Tuning a nanobody against an AMED_5909 family protein

The target was an AMED_5909 family protein from Pseudonocardiaceae, possibly a single domain of it: MDERRPAAVWQDVQACQTLMQVHEALARLRPPKGADAARWVTYRRRSAAAYEQIADIDRGHHHEALYWAQRERTQANEIARHGVPKPGGSGAGQS

The starting binder was a 120-residue nanobody: EVQLVESGGGLVQAGGSLRLSCAASGFTISNATVYWYRQAPGKEREWVAAIITEEFILYADSVKGRFTISRDNSKNTVYLQMNSLKPEDTAVYYCNVRREPDFFRREFYWGQGTQVTVSS

Folding the sequences together gives this model.
């Protein structure tokens, strides 16, 4: 068995039992800086699906998980329409 | 350079109160999602409370009505007010911050924890 930490895979997300585990697994699966729009859209849409799935497993966090799922879908739609934001561009805070 | 420092723990009698602080440095906490977790001896870490946004605050069933999370942006600090403490609340309490530094990134940071001990 390889002692090195293997690269994160989407199957790790499917095995999650808590919302926090999903948060952490998705952070590890983030596309590299410079990835194209299609890769970012796929990542965001798969992330939304993961949050929707965990909402029914980690039921104490049902509404929070759905909140994060909707945010991922919104971001995926923004990228699909407008492309990837410029590197170092705005990440200005919002409420 | 990011640091989270929990404080305010201690020994308290059952029925008492404590206020925990999670002070952030290296970033502004006002736009962050902040979680409180705890880990009792021999148990897995469990979620306690979250401030997702100013209008979206959540509590575990075991602490609902007794614990209150709040944020003071002027001090870059999140608080957990713990009232009506019970021996089963004994644990190391951790804060955890979720940041979105830009459009594409998510980051998590953990503090080192503060001990809360509730004697019967």
């Amino acid at each position: 068995m390889d002692e090195r930490r293997p690269a994160a895979v989407w199957q790790d997300v499917q095995a999650c039992q808590t919302l926090m585990q999903v948060h952490e697994a998705l952070a590890r699966l983030r596309p590299p800086k410079g990835a194209d729009a299609a890769r970012w859209v796929t990542y965001r849409r798969r992330s939304a699906a993961a949050y929707e799935q965990i909402a029914d497993i980690d039921r104490g966090h049902h509404h929070e998980a759905l909140y994060w799922a909707q945010r991922e879908r919104t971001q995926a739609n923004e990228i699909a329409r407008h492309g990837v934001p410029k590197p170092g561009g705005s990440g200005a805070g919002q409420s | 350079e990011v640091q989270l420092v929990e404080s305010g723990g201690g020994l308290v009698q059952a029925g008492g109160s404590l206020r925990l602080s999670c002070a952030a440095s290296g970033f502004t906490i006002s736009n962050a999602t902040v979680y409180w977790y705890r880990q009792a001896p021999g148990k897995e870490r469990e979620w306690v409370a979250a401030i997702i946004t100013e209008e979206f605050i959540l509590y575990a069933d075991s602490v609902k009505g007794r614990f209150t999370i709040s944020r003071d942006n002027s001090k870059n600090t999140v608080y957990l007010q713990m009232n009506s403490l019970k021996p089963e609340d004994t644990a190391v309490y951790y804060c955890n911050v979720r940041r979105e530094p830009d459009f594409f990134r998510r980051e998590f940071y953990w503090g080192q924890g503060t001990q809360v001990t509730v004697s019967s």

The site lay mostly on the target's helices. The nanobody's CDR1, CDR2 and framework met target residues Met20, His23, His61, Glu64, Tyr67 and Trp68, while CDR3 reached across to Trp40, Arg44, Arg71, Ile79 and the loop bearing Val84 and Pro85. Numbering runs sequentially along each chain, without an antibody scheme.

All structures and outcomes here were computed, and none was measured by experiment. Each trial changed the nanobody and was compared with the working design, meaning the best one up to that point.

Trial 1 made F104S in CDR3, and the complex was predicted to form far less readily. The binder's Phe104 had rested against target Trp40 and Val84, and with serine no reliable binding arrangement emerged. A small hydroxyl side chain probably could not cover this hydrophobic surface. The change was dropped.

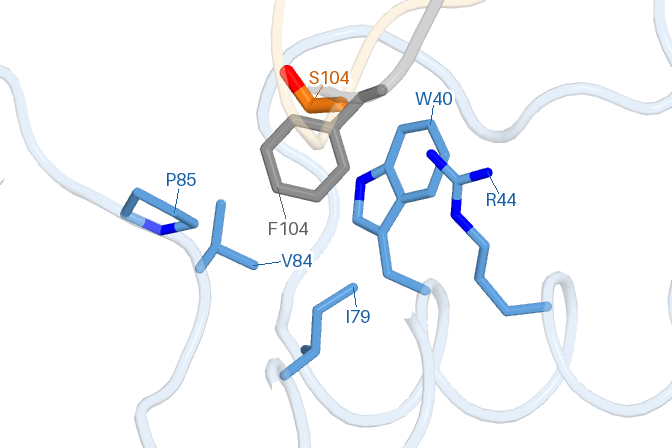
F104S near target Trp40, Val84 and Pro85, with the old side chain gray, the new one orange and target residues blue. Throughout, dashed lines are the polar contacts of just the one model drawn; the discussion ignores those that don't recur across predictions.

With N31K in CDR1, the binder in trial 2 was expected to track the working design closely. Its Asn31 had only grazed target Gln94, and lysine found no lasting partner. The position seemed too peripheral to matter much, and asparagine stayed.

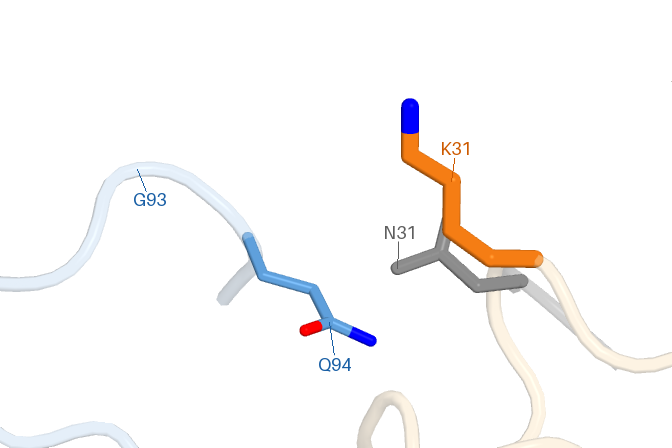
N31K beside target Gly93 and Gln94.

Following Y35R, E100W and F103S in trial 3, predicted binding was far weaker. The binder's Tyr35 in CDR1 had touched target Met20 and hydrogen-bonded to His23 and Glu64. In CDR3, Glu100 had formed a salt bridge with target Arg71, and Phe103 had lain against target Ile79 and Pro85. The variant could not be placed with confidence and was discarded. With polar and hydrophobic contacts disturbed together, no single change could be blamed.

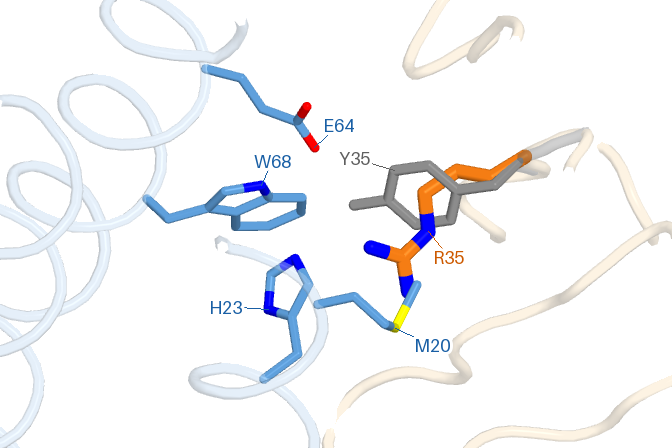
Y35R, with the variant laid onto the earlier design's pose, among target Met20, His23, Glu64 and Trp68.

Trial 4 combined F56L, R105T and R106V, which rendered the modelled binder far stickier toward the target. The binder's Arg106 had made a hydrogen bond to target Tyr43 and a salt bridge to Glu72, but it also sat near the positive charge of target Arg44. Valine instead nestled against target Ala27 and Arg30. Binder position 105 only brushed Arg30 before and after. In CDR2, Leu56 kept the contact with target Tyr67 and lost the one with Glu64.

Neighbouring residues adjusted too. The binder's Thr53 reached target Tyr67, the backbone of Phe103 switched its hydrogen bond from target Arg44 to Arg30, and Arg98 came near that same Arg30. Shedding two arginines beside an arginine-rich surface may have let CDR3 settle better, although this trial could not separate the changes. All three were carried into the new working design.

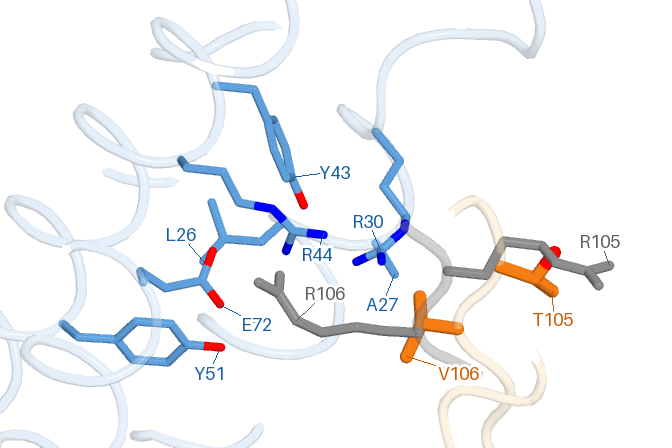
R106V and R105T with target Ala27, Arg30, Tyr43, Arg44 and Glu72.

Upon R98Q in trial 5, the complex was computed to form much less readily. The binder's Arg98, in CDR3, had leaned on target His23 and Trp68 while sitting close to Arg30 and Arg71. Glutamine removed that apparent repulsion, yet left no dependable model of the complex. The long arginine side chain may have been worth more against the two rings than its charge cost, and it was retained.

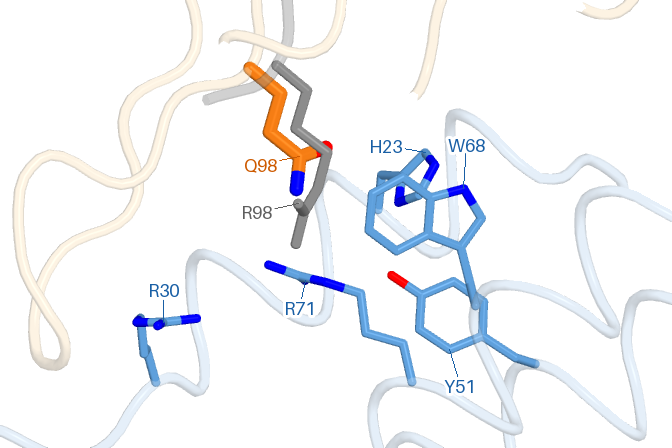
R98Q among target His23, Arg30, Trp68 and Arg71.

Trial 6 tried R98L, and the binder was predicted to underperform the working design. Leucine preserved the contacts with target His23 and Trp68, and the binder's Glu100 gained a salt bridge to target Arg30 while approaching the like charge of Glu72. Hydrophobic contact apparently replaced only part of what arginine offered. Arginine's flat, charged tip can stack on aromatic rings, which might account for the rest. Leucine was not kept.

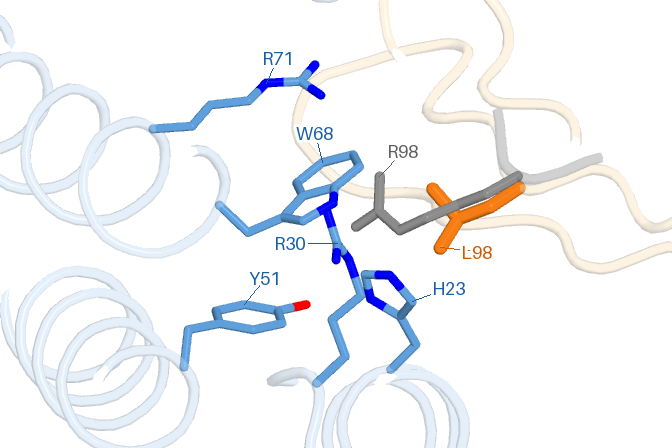
R98L with target His23, Arg30, Trp68 and Arg71.

Following R98T in trial 7, modelled binding was much weaker. As with glutamine, the binder's position on the target became uncertain. Short, branched threonine probably could not span target His23 and Trp68, and both neutral polar replacements had now fared worse than leucine. Arg98 stayed.

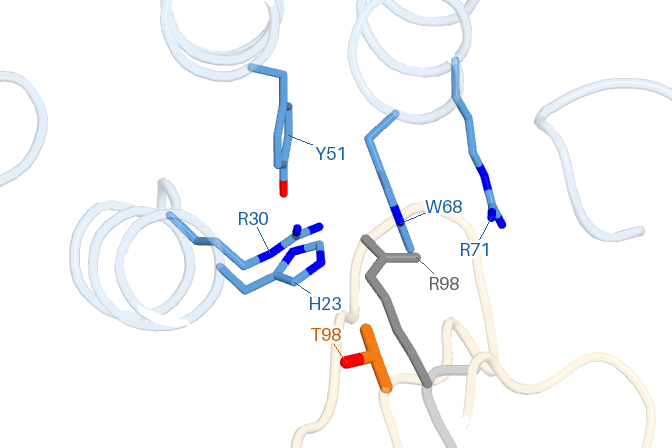
R98T near target His23, Arg30, Trp68 and Arg71.

In trial 8, T33V, F104M and F108M made the binder far less sticky in the prediction. Its Val33 touched target Trp68 just as threonine had. In the working design, Phe104 lay among target Lys33, Trp40, Lys86 and Pro87, but methionine held only Trp40 and the backbone hydrogen bond to Arg30. The binder's Met108 kept target His23 and Glu24 while losing Ala27. Flexible chains seemed to cover less surface than the rings had, though the blame could not be divided. The set was rejected.

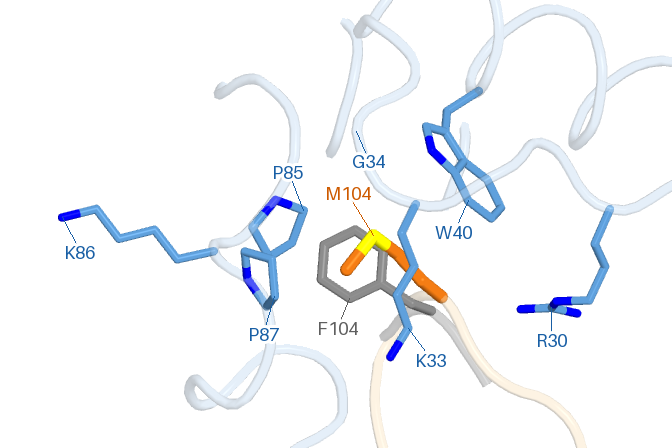
F104M with target Arg30, Lys33, Trp40, Lys86 and Pro87.

Upon L58H, T105Y and V106Y in trial 9, the complex was expected to form less readily. The binder's His58 added contact with target His61 and a hydrogen bond to Glu64, Tyr105 hydrogen-bonded to target Lys33, and Tyr106 took over valine's contacts with target Ala27 and Arg30. The binder's Glu100 also gained salt bridges to target Arg30 and Arg44, while Phe104 lost its backbone bond to Arg30. With so much gained, the contacts did not readily explain the decline, and none of the changes was kept.

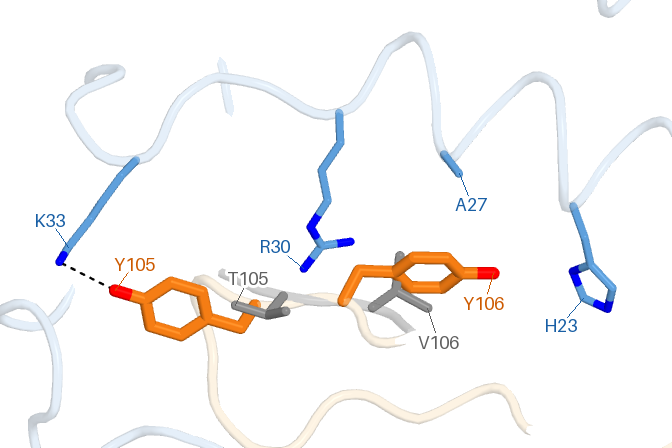
V106Y and T105Y beside target His23, Ala27, Arg30 and Lys33.

Carrying F104M alone, the binder in trial 10 was predicted to fall far short of the working design. Methionine still touched target Lys33 and Trp40 and kept the backbone bond to Arg30, but it missed Lys86 and Pro87. This one change was therefore enough for a loss like that in trial 8. The pocket appeared to need a broad ring as well as hydrophobicity, so Phe104 remained.

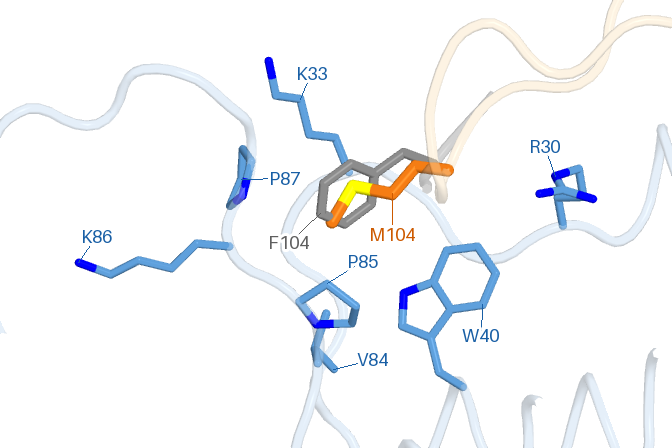
F104M with target Lys33, Trp40, Lys86 and Pro87.

Following I52L, F104L and T105S in trial 11, computed binding was far weaker. The binder's Leu52 matched isoleucine's contacts with target Glu64, Tyr67 and Trp68, and Ser105 skimmed target Arg30 as threonine had. Leu104 reached target Trp40 and Pro87 but lost Lys33 and Lys86. Given the serine and methionine results, position 104 was the likeliest cause, though it was not isolated here. The working design stood.

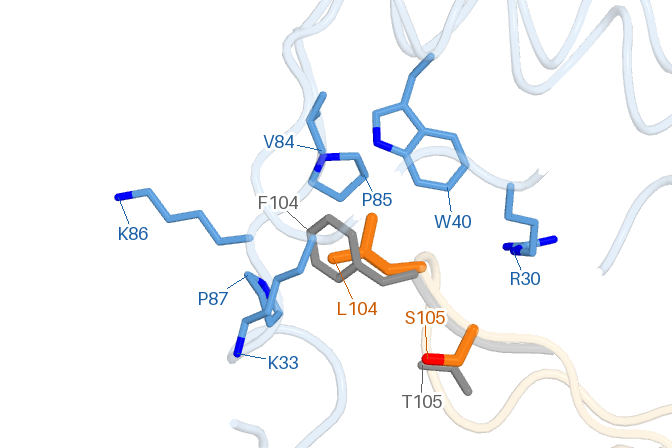
F104L and T105S near target Arg30, Lys33, Trp40 and Pro87.

Trial 12 restored the starting residue with L56F, leaving the modelled binder about as sticky as before. The ring added target His63 and Glu64 to leucine's contact with Tyr67, without evident benefit. This suggested that the gain in trial 4 had come from the CDR3 changes. Leu56 stayed in place.

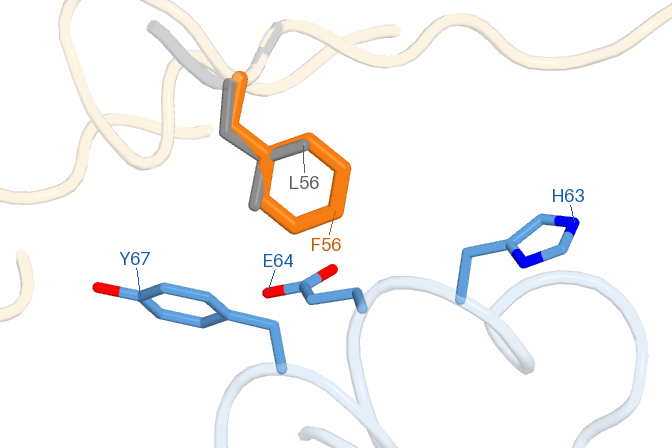
L56F against target His63, Glu64 and Tyr67.

Upon Y35H, I52F and F103L in trial 13, predicted complex formation fell sharply, and no trustworthy arrangement was found. The binder's Tyr35 had hydrogen-bonded to target His23 and Glu64, Ile52 had fitted against target Glu64, Tyr67 and Trp68, and Phe103 had covered target Trp40, Ile79, Val84 and Pro85. Shorter reach at 35, crowding at 52 or the missing ring at 103 could each have contributed. All three were dropped.

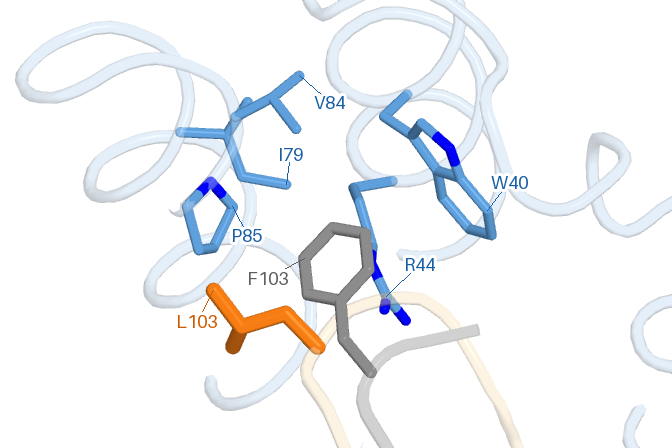
F103L with target Trp40, Arg44, Ile79, Val84 and Pro85.

With T53I, R98Y and E100I, the binder in trial 14 was expected to trail the working design. Its Ile53 kept the contact with target Tyr67, and Tyr98 kept those with target His23 and Trp68. Ile100 traded the salt bridge to target Arg71 for contact with Trp68, while Phe103 shifted from target Val84 toward Gln75. Losing either the salt bridge or Arg98 could have explained the result, and the changes were set aside.

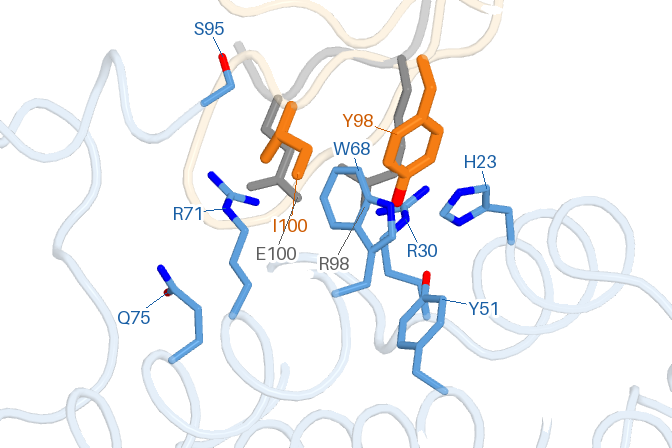
R98Y and E100I among target His23, Arg30, Trp68 and Arg71.

Following F103I in trial 15, the binder was predicted to hold the target more weakly. Isoleucine still met target Ile79 and Pro85, and its backbone bonded to both Arg30 and Arg44, but it no longer reached Trp40 or Val84. The added hydrogen bond apparently did not repay the lost hydrophobic coverage, so Phe103 was kept.

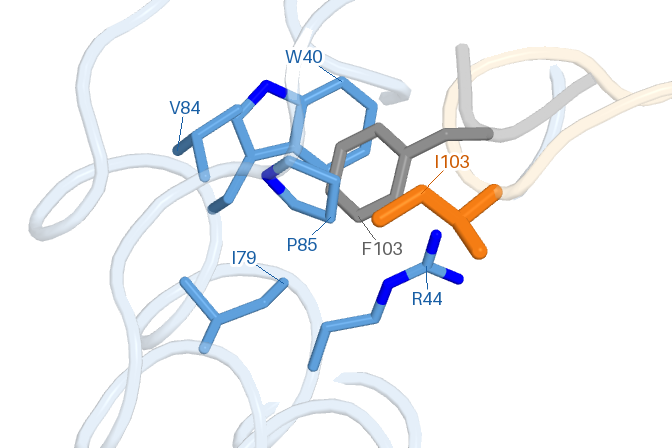
F103I near target Trp40, Arg44, Ile79, Val84 and Pro85.

In trial 16, T53V, L56T and R98K rendered the computed binder less sticky. Its Val53 made only glancing contact with target Tyr67, and Thr56 lost hold of that ring. Lys98 touched target His23 but not Trp68, while remaining near the like charge of Arg71. The binder's Phe104 also slipped from target Lys33 and Pro87. Contact had thinned in several places, so lysine's share of the loss was unclear. None of these was carried forward.

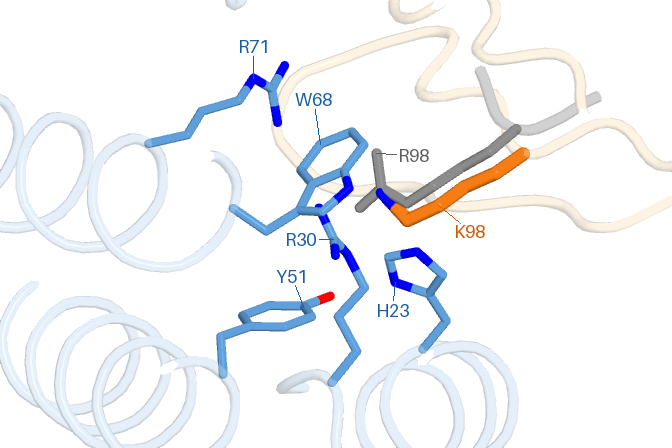
R98K with target His23, Arg30, Trp68 and Arg71.

Upon L58F in trial 17, the complex was predicted to form more readily. The binder's Leu58, in CDR2, had touched only target Glu64, whereas phenylalanine also reached His63. Its Tyr35 settled more closely against target His23, and Thr53 let go of target Tyr67. The larger ring probably filled space that leucine had left open, and this variant became the working design.

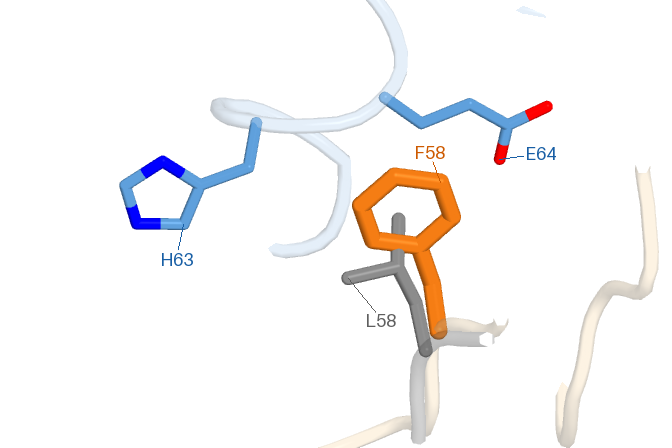
L58F beside target His63 and Glu64.

That design was the best overall. It carried F56L, L58F, R105T and R106V, had a confidently modelled interface, and was predicted to bind far more strongly than the starting nanobody.

Its sequence was: EVQLVESGGGLVQAGGSLRLSCAASGFTISNATVYWYRQAPGKEREWVAAIITEELIFYADSVKGRFTISRDNSKNTVYLQMNSLKPEDTAVYYCNVRREPDFFTVEFYWGQGTQVTVSS

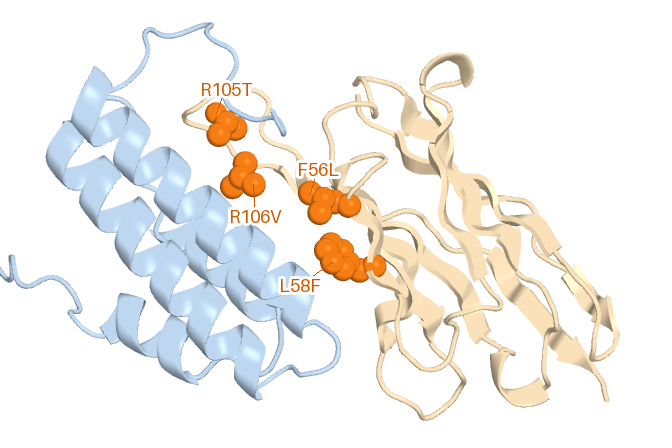
The whole final complex, with the target pale blue, the binder pale orange and the side chains that differ from the start as orange spheres.

Against this target, the predictions favored phenylalanines at binder positions 103 and 104, covering target Trp40 and the loop from Val84 to Pro87. They also favored arginine at 98 against target His23 and Trp68, despite the positive charges nearby, and phenylalanine over leucine at 58 beside target His63 and Glu64. Threonine at 105 and valine at 106, near target Ala27 and Arg30, were preferred as a pair over two arginines.

The binder's Tyr35, Ile52, Glu100 and Phe108 supplied hydrogen bonds, hydrophobic contact and a salt bridge, and looked worth preserving, although each was changed only alongside others. Position 31 tolerated lysine, and 56 accepted either leucine or phenylalanine. What the predictions disfavored most was giving up the ring at 104, putting a neutral polar side chain at 98, or trading broad hydrophobic coverage for an extra hydrogen bond at 103.